# Fitting an antibody to a DUF1659 domain

The surface this antibody covers is one face of a helix, rich in alanine, valine, isoleucine and leucine, together with a neighbouring strand and loops. Charged side chains line its edges. It belongs to a DUF1659 domain-containing protein from Phascolarctobacterium, and the binder is an Fv, a pair of heavy and light variable domains.

Target sequence: MKGAENMTVSKNPTSLKLSMDVENGTNSLGAMQTKSTSVGSVRLDAEAAKCLAVTEAIGELMSHAVVNVYVTEKAELDKAE

Starting Fv: VH: QVQLVQSGAEVKKPGSSVKVSCKASGGTKQINMFSWVRQAPGQGLEWMGWIIPIIDFTNYAQKFQGRVIITADESSNTAYMELNSLKSEDTAVYYCAKIGLTLRGTTPDPSANVMNIWGQGTMVTVSS VL: DIVLTQTPLSLPVSLGDQASISCRSSQSLLHSNGNSYLHWYLQKPGQSPKLLIYKASNRASGVPDRFSGSGSGTDFTLKISRVEAEDLGVYFCSQMGLNGTVTFGAGTKLELK

A model of the two together, with the target as the first chain:
Amino acid sequence: MKGAENMTVSKNPTSLKLSMDVENGTNSLGAMQTKSTSVGSVRLDAEAAKCLAVTEAIGELMSHAVVNVYVTEKAELDKAE
Amino acid sequence: QVQLVQSGAEVKKPGSSVKVSCKASGGTKQINMFSWVRQAPGQGLEWMGWIIPIIDFTNYAQKFQGRVIITADESSNTAYMELNSLKSEDTAVYYCAKIGLTLRGTTPDPSANVMNIWGQGTMVTVSS
Amino acid sequence: DIVLTQTPLSLPVSLGDQASISCRSSQSLLHSNGNSYLHWYLQKPGQSPKLLIYKASNRASGVPDRFSGSGSGTDFTLKISRVEAEDLGVYFCSQMGLNGTVTFGAGTKLELK
């Protein structure tokens, strides 16, 4: 039971993506509605505070009122030997 | 006053690549956003894409998606534009421009979200 | 996609004339903040473009007050009250600040008769 069965599994990030929820009108009860909007990919070492500030500025650039900001990580699972 | 200085003119063969640099100097603030625009001889302006160097975040014009790579070095206030698989119709002057971008916790810039300072342009000629 | 249509494409003038250039957008450029995100640039012969007017009507730093911009939504105008020799060149309208993209009009060449 050598090698592969004793391998540690690692999580290797391969991409980060920014998205935001923006205001999208109101329903019949007057409650604000949101929609999810993709912003794009960012470098893997991007600091969360900078991502938030930049995404809010991008929302203004795109005429959006930003409600929430998300980072989504895609990661590869590998066995280390 | 911020100035943008671009790399020198280039002559390229079809199928090759070119990388143009744009260095910002003379300002007290980090450049938040660079844009690249080209102009073929005798023609109008064509937007290629922009970058926000703080997080290396890019947006490309659809026409150039897959052929253009815009990068930046935040520490040196320099942006780069690389165009691959060059064709003769890529012969143009390539401009970089600074876009003001107001970030949370900073003083709002009334001229934000506009290309307010342009580089001198870089002529790229693609010929066999 | 946002398309900008400039008219005229060529505008012959005499020095001292008033000049007027139109830009029409395929979509409204009016932001919820009340600003219209339409900008004007001048490219003099052999030079890079230079910002003249931002957000429809605001003159950039150092731009003479003979330049004025007006309009909202889809229809915009750049006026020059008295054309000087240094005003000759190509004027571009541009949109930026609405959907993350940048669009330019085809340009208007201001030239001597």

Binder residues carry the prefix H: (heavy) or L: (light), and target residues carry none. Numbering runs sequentially along each chain rather than following an antibody scheme. All structures and binding changes here are computed, not measured in a laboratory. Each round makes its replacements in the template, meaning the best design so far.

## Round 1

Q: H:I52, in CDR-H2, rests against V54 and I58 on the target helix. How does H:I52R alter the interaction?

A: The predicted interaction is greatly diminished, and the starting design remains the template. The variant cannot be placed reliably on the target. A long, charged arginine probably has no good way to fit against these nonpolar side chains.

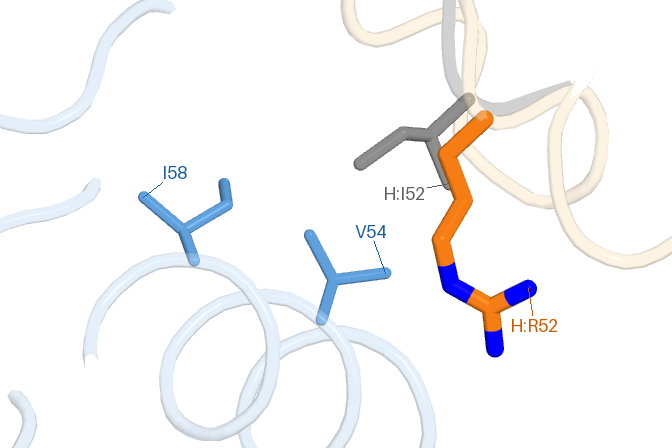
H:I52R beside V54 and I58, with the old side chain gray, the new one orange and target residues blue. In every panel, a dashed line is a polar contact in that particular model; the text goes by what most predictions agree on, which may be fewer bonds.

## Round 2

Q: In CDR-H3, H:L103 touches V54 and H:R104 forms a salt bridge with E56. Does H:L103Y with H:R104L improve modelled binding?

A: No; predicted binding is neither better nor worse, so neither is kept. The tyrosine lies against A53 and the leucine against L52. Elsewhere, H:I31 meets V54 and L:Y37 hydrogen-bonds to E60, while H:F57 leaves G40 and H:N113 leaves L61. The new contacts may offset the lost ones, salt bridge included.

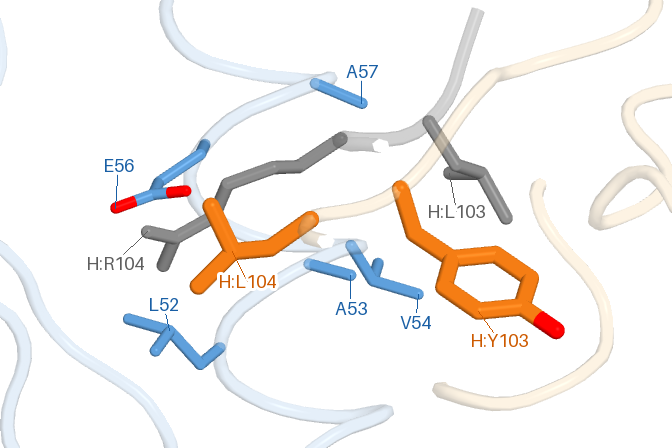
H:L103Y and H:R104L with target residues L52, A53, V54, E56 and A57.

## Round 3

Q: H:L101, in CDR-H3, covers A57. Is H:L101S predicted to bind less well than the template?

A: Yes, weaker binding is predicted, and the leucine stays. No dependable arrangement of the complex emerges. Serine is likely too short and polar to cover the small, nonpolar alanine.

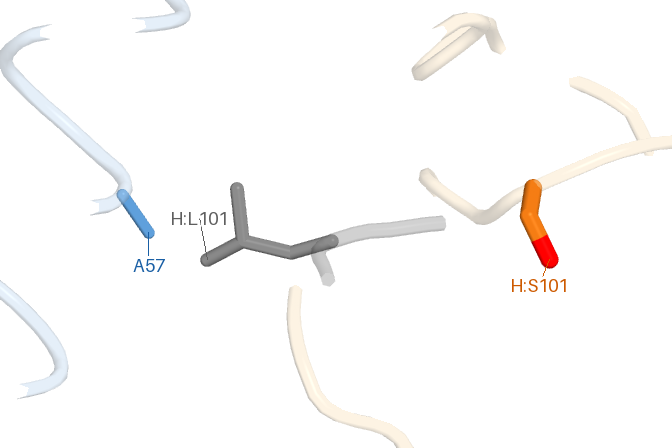
H:L101S near A57, with the variant laid onto the template's pose.

## Round 4

Q: H:N113, also in CDR-H3, sits against L61. Describe how H:N113F is expected to bind compared with the template.

A: It is predicted to bind much as the template does and is set aside. The ring touches both E60 and L61. H:I55 reaches L18 and the L:L98 backbone bonds to S63, but H:F57 loses G40 and L:H31 loses S63. The extra bulk seems merely to trade contacts.

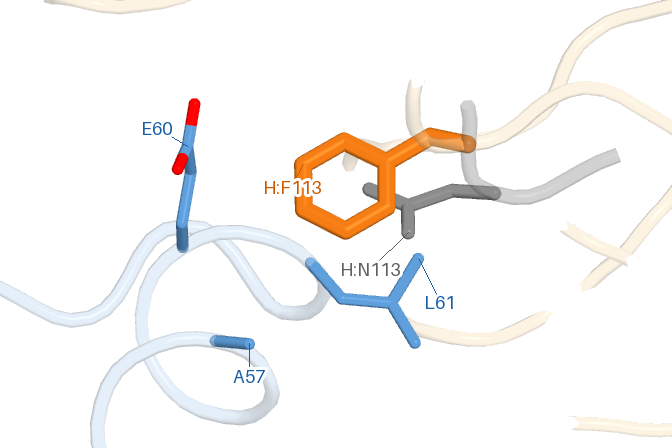
H:N113F with target residues A57, E60 and L61.

## Round 5

Q: L:M96, in CDR-L3, also leans on L61. What's the verdict on L:M96F?

A: Favourable: predicted binding improves, and L:F96 enters the template. The ring still contacts L61, while new hydrogen bonds join the L:L98 backbone to S63 and the L:G100 backbone to that of L61. H:I55 gains I58, although some contacts go, including the bond from L:H31 to the E60 backbone. A rigid ring may seat CDR-L3 better at the helix end than flexible methionine does.

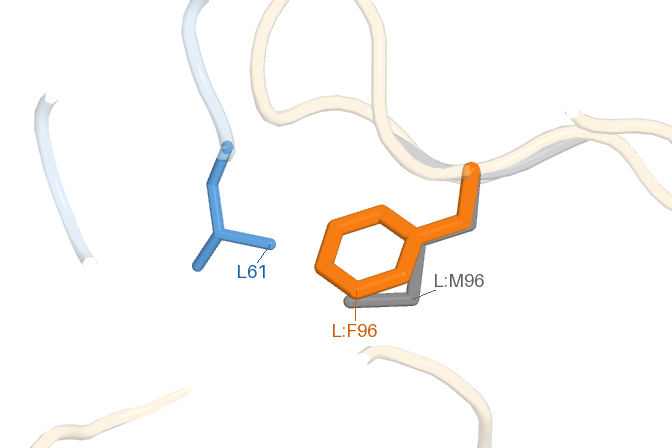
L:M96F beside L61, with the earlier binder laid onto the new pose.

## Round 6

Q: H:D56, in CDR-H2, only grazes S41. State how H:D56G alters the interaction.

A: It leaves the modelled interaction essentially unaltered, and the template stands. Glycine grazes S41 too, and H:I52 regains a contact with V54. The aspartate side chain apparently contributes little in this pose.

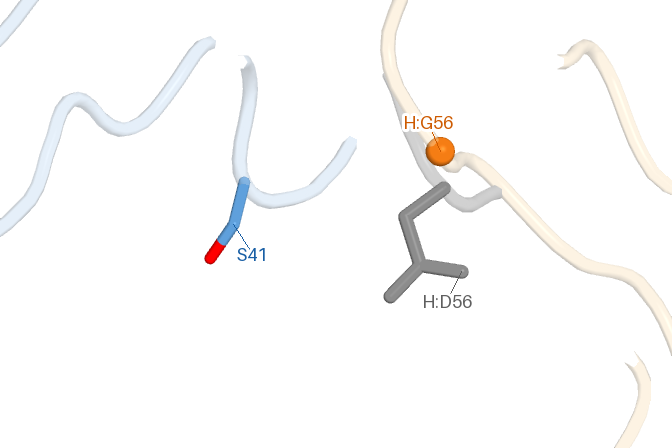
H:D56G beside target residue S41.

## Round 7

Q: H:R104 pairs with the acidic E56. Does H:R104K, which keeps the positive charge, represent an improvement?

A: No; computed binding is about the same, and arginine is retained. Lysine only brushes A53 and E56, without a salt bridge, and H:I55 loses I58. As in round 2, the bridge looks dispensable, perhaps because water competes well for charges at the interface edge.

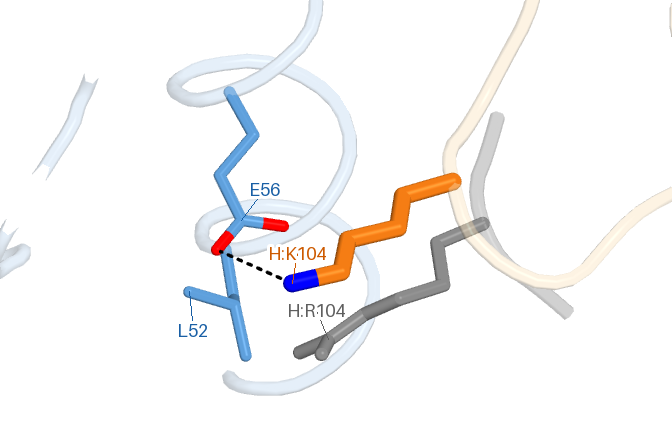
H:R104K with target residues L52 and E56.

## Round 8

Q: H:I55, in CDR-H2, nestles among L18, V42, V54 and I58, whereas H:P110, in CDR-H3, has no lasting target contact. Is weaker binding predicted for H:I55L with H:P110D?

A: No, comparable binding is expected, and neither is carried forward. Leucine touches L18, V39, V42 and V54 and makes a main-chain hydrogen bond with S41. The aspartate finds no steady partner. This pose seems able to accommodate either nonpolar shape at H:55.

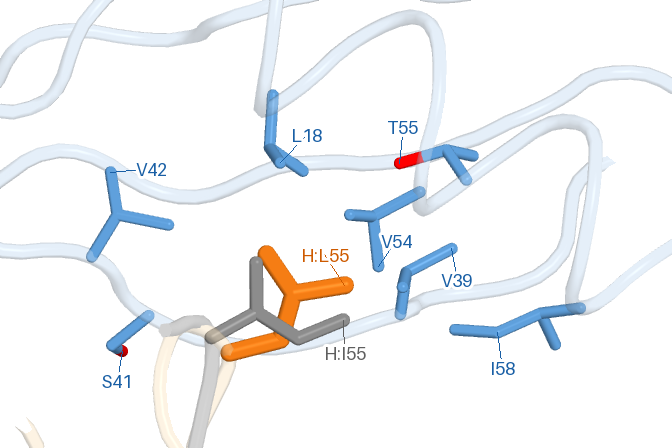
H:I55L among target residues including L18, V39, S41, V42, V54 and I58.

## Round 9

Q: H:I54, in CDR-H2, lies against K50 and V54, and H:L103 against A53 and V54. Describe how the variant with H:I54Y and H:L103Y is expected to bind.

A: It is predicted to bind more tightly, and both tyrosines join the template. H:Y54 keeps K50 and hydrogen-bonds to the E47 backbone, while H:Y103 keeps the leucine's partners. H:I31 now meets K50, and L:H31 again bonds to the E60 backbone. The new contacts suggest a firmer hold on the start of the helix, but this round cannot divide the credit between the replacements.

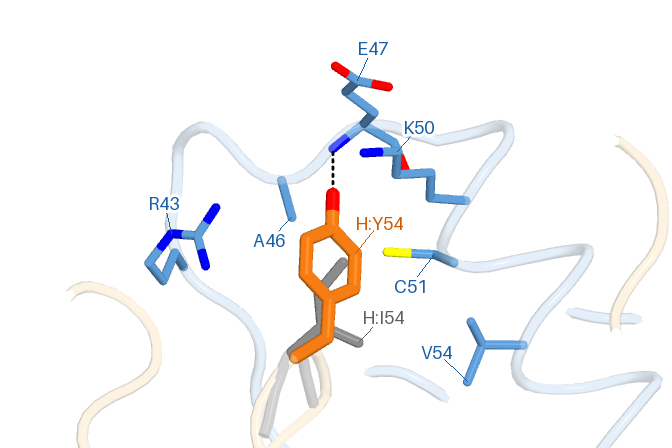
H:I54Y with target residues R43, A46, E47, K50, C51 and V54.

## Round 10

Q: H:L101 still covers A57. What's the verdict on H:L101Q?

A: Unfavourable, with weaker predicted binding, so leucine remains. Glutamine makes no persistent contact. H:Y103 also loses A53, H:R104 its salt bridge, and L:H31 its bond to E60. Since both a short and a longer polar residue fare worse here, nonpolar character probably matters more than reach alone.

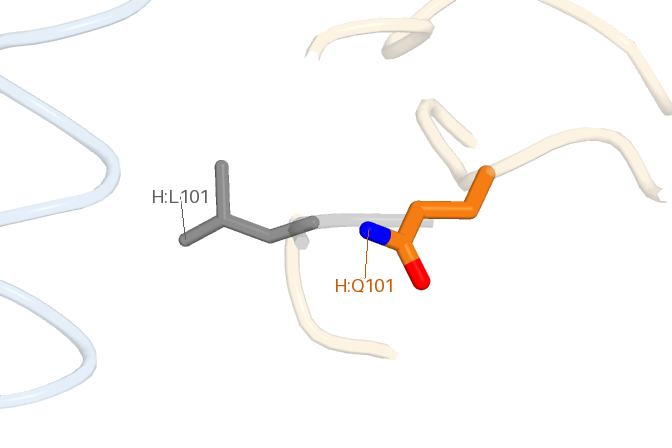
H:L101Q, with the earlier binder laid onto the new pose and no target residue near enough to draw.

## Round 11

Q: L:N33, in CDR-L1, hydrogen-bonds to E60. How does L:N33K alter the interaction?

A: The predicted interaction is about as strong as before, and the template is unchanged. Lysine forms a salt bridge with E60, while L:H31 loses its bond to that residue's backbone. This looks like an even exchange of polar contacts.

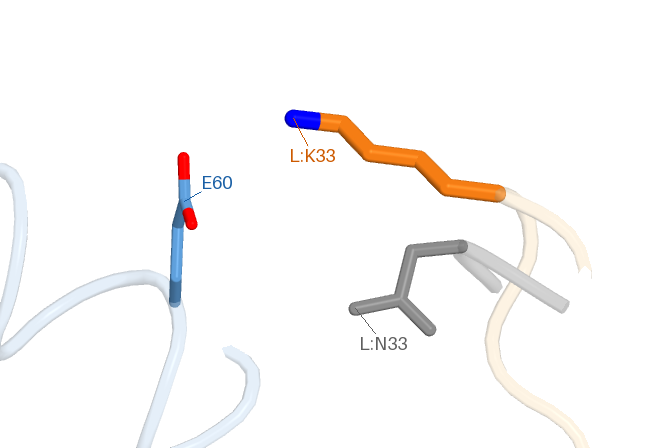
L:N33K beside target residue E60.

## Round 12

Q: H:Y54 touches K50 and bonds to the E47 backbone, while H:S111, in CDR-H3, has no regular target partner. Does H:Y54I with H:S111N improve computed binding?

A: No, the prediction is a regression, and both are dropped. Isoleucine keeps K50 but lacks the E47 bond, and H:I31 loses K50. The asparagine does not engage the target, so removing the tyrosine is the likelier cause, though it is not tested alone.

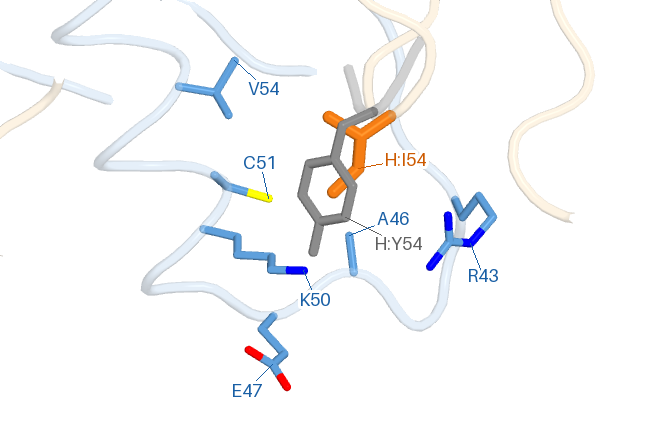
H:Y54I with target residues R43, A46, E47, K50, C51 and V54.

## Round 13

Q: H:Y54 engages E47 and K50, and H:R104 pairs with E56. Is H:Y54F with H:R104D predicted to bind less well?

A: No, similar binding is expected, and the template stays. Phenylalanine gives up the E47 bond but settles among V42, A46, K50, C51 and V54. The aspartate has no stable contact. L:Y37 gains a bond to E60, while H:I55 loses L18 and H:F57 loses I58 and M62. Taken with round 12, this suggests that the ring at H:54 matters more than its hydroxyl.

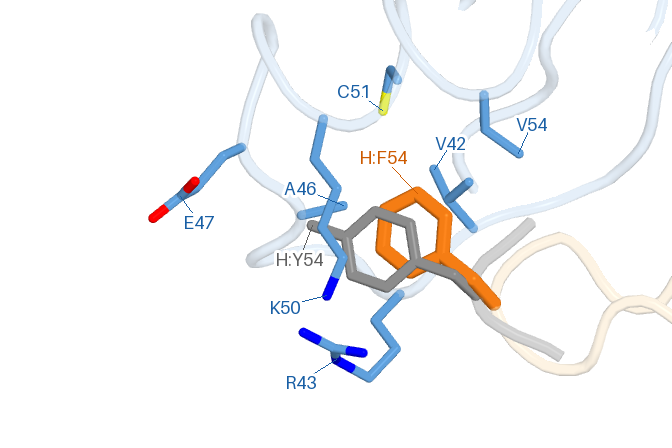
H:Y54F among target residues including V42, A46, K50, C51 and V54.

## Round 14

Q: H:Y54K puts lysine in place of the tyrosine that contacts E47 and K50. Describe how this variant is expected to bind compared with the template.

A: It is predicted to bind far more weakly and is discarded. No trustworthy pose is available to show its contacts. Lysine removes the broad aromatic surface and would bring a positive charge near K50 and R43, both plausible costs.

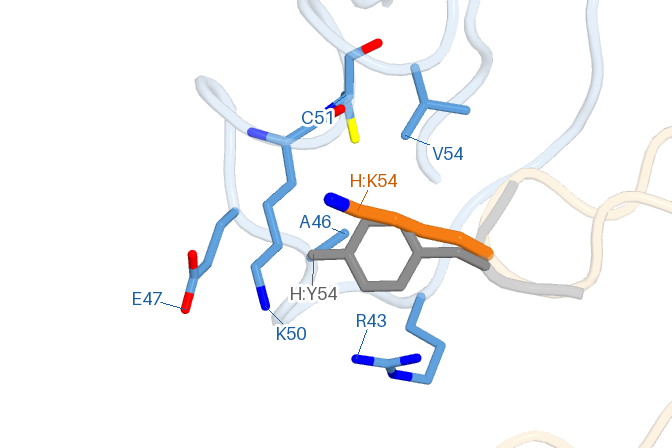
H:Y54K laid onto the template's pose, near R43, A46, E47, K50, C51 and V54.

## Round 15

Q: L:G97, in CDR-L3, lightly brushes E60, L61 and S63. What's the verdict on L:G97R?

A: Unfavourable: modelled binding weakens, and glycine is kept. Arginine only skims L61. H:N113 and L:Y37 gain hydrogen bonds to E60, but L:L98 loses its main-chain bond with S63, H:F57 loses M62 and H:I55 loses L18. Glycine's small size or backbone freedom may let this loop lie close to the target.

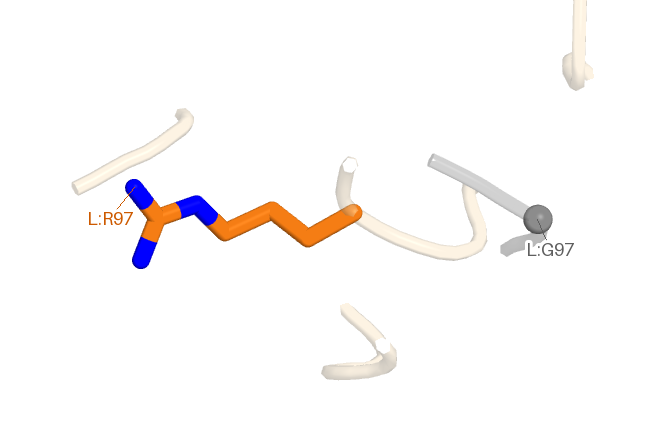
L:G97R, with the earlier binder laid onto the new pose and no target residue within drawing range.

## Round 16

Q: H:F57, in CDR-H2, presses on V39, I58 and M62. State how H:F57M alters the interaction.

A: The predicted interaction is greatly enhanced, and H:M57 joins the template. The pose shifts, with methionine contacting L18, V39, G40, V42 and I58. H:Y54 gains V54, H:I55 gains K50 and H:D56 meets R43. In exchange, H:Y54 loses its E47 bond, H:I31 leaves K50 and H:I55 leaves L18. A slender, flexible side chain probably fits between strand and helix better than a rigid ring, letting the loop resettle.

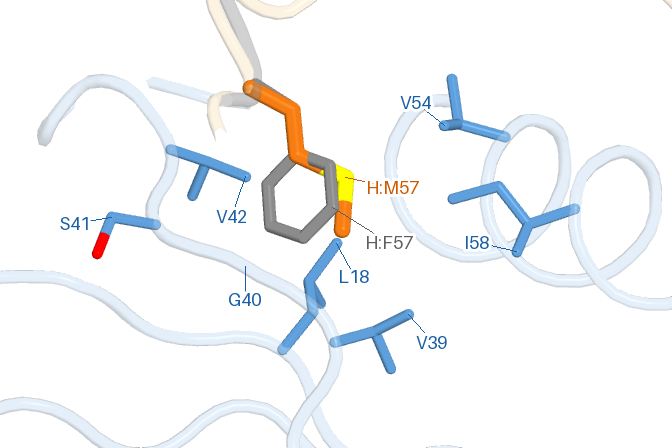
H:F57M near L18, V39, G40, V42 and I58, with the earlier binder laid onto the new pose.

## Round 17

Q: H:I55 now contacts V42, K50, C51 and V54 and shares a backbone hydrogen bond with R43. Does H:I55L represent an improvement?

A: No, a large regression is predicted, and isoleucine stays. The pose shifts, and leucine touches V42, V54 and I58 without the R43 bond. H:I52 loses V54, H:D56 loses R43 and H:M57 loses L18. Gains such as a salt bridge from H:E74 to R43 evidently do not compensate. The same replacement is neutral alongside H:P110D in round 8, so the need for isoleucine's shape probably depends on the present neighbours and pose.

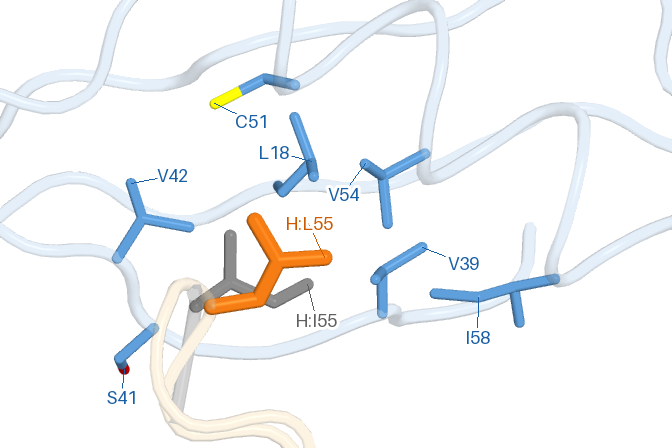
H:I55L near V42, C51, V54 and I58, with the earlier binder laid onto the new pose.

## What the target wants

The best design is the one from round 16. It carries L:M96F, H:I54Y, H:L103Y and H:F57M, and is predicted to bind far better than the start, with a confidently modelled interface.

Final Fv: VH: QVQLVQSGAEVKKPGSSVKVSCKASGGTKQINMFSWVRQAPGQGLEWMGWIIPYIDMTNYAQKFQGRVIITADESSNTAYMELNSLKSEDTAVYYCAKIGLTYRGTTPDPSANVMNIWGQGTMVTVSS VL: DIVLTQTPLSLPVSLGDQASISCRSSQSLLHSNGNSYLHWYLQKPGQSPKLLIYKASNRASGVPDRFSGSGSGTDFTLKISRVEAEDLGVYFCSQFGLNGTVTFGAGTKLELK

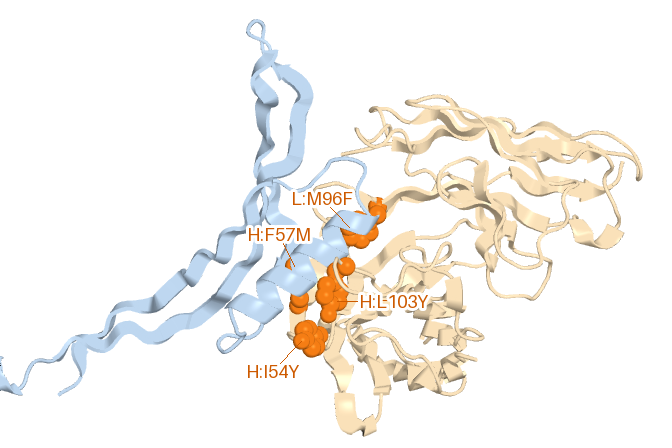
The whole final complex, with the target pale blue, the binder pale orange and side chains that differ from the start as orange spheres.

The predictions favor nonpolar coverage of the helix and the groove beside it, much of it from CDR-H2. That means isoleucine at H:52 against V54 and I58, an aromatic ring at H:54 against K50, and flexible methionine at H:57 reaching L18, V39 and V42. With these in place, H:55 prefers isoleucine even to leucine. Further along the helix, the predictions favor leucine at H:101 over A57 and phenylalanine at L:96 against I58, L61 and M62, with glycine next to it at L:97. Tyrosine at H:103 fits against A53 and A57, though its own contribution is unresolved.

Salt bridges to E56 and E60 make little apparent difference to predicted binding. The replacements to avoid are those that put a positive charge at H:52 or H:54, a polar side chain at H:101, or a bulky arginine at L:97.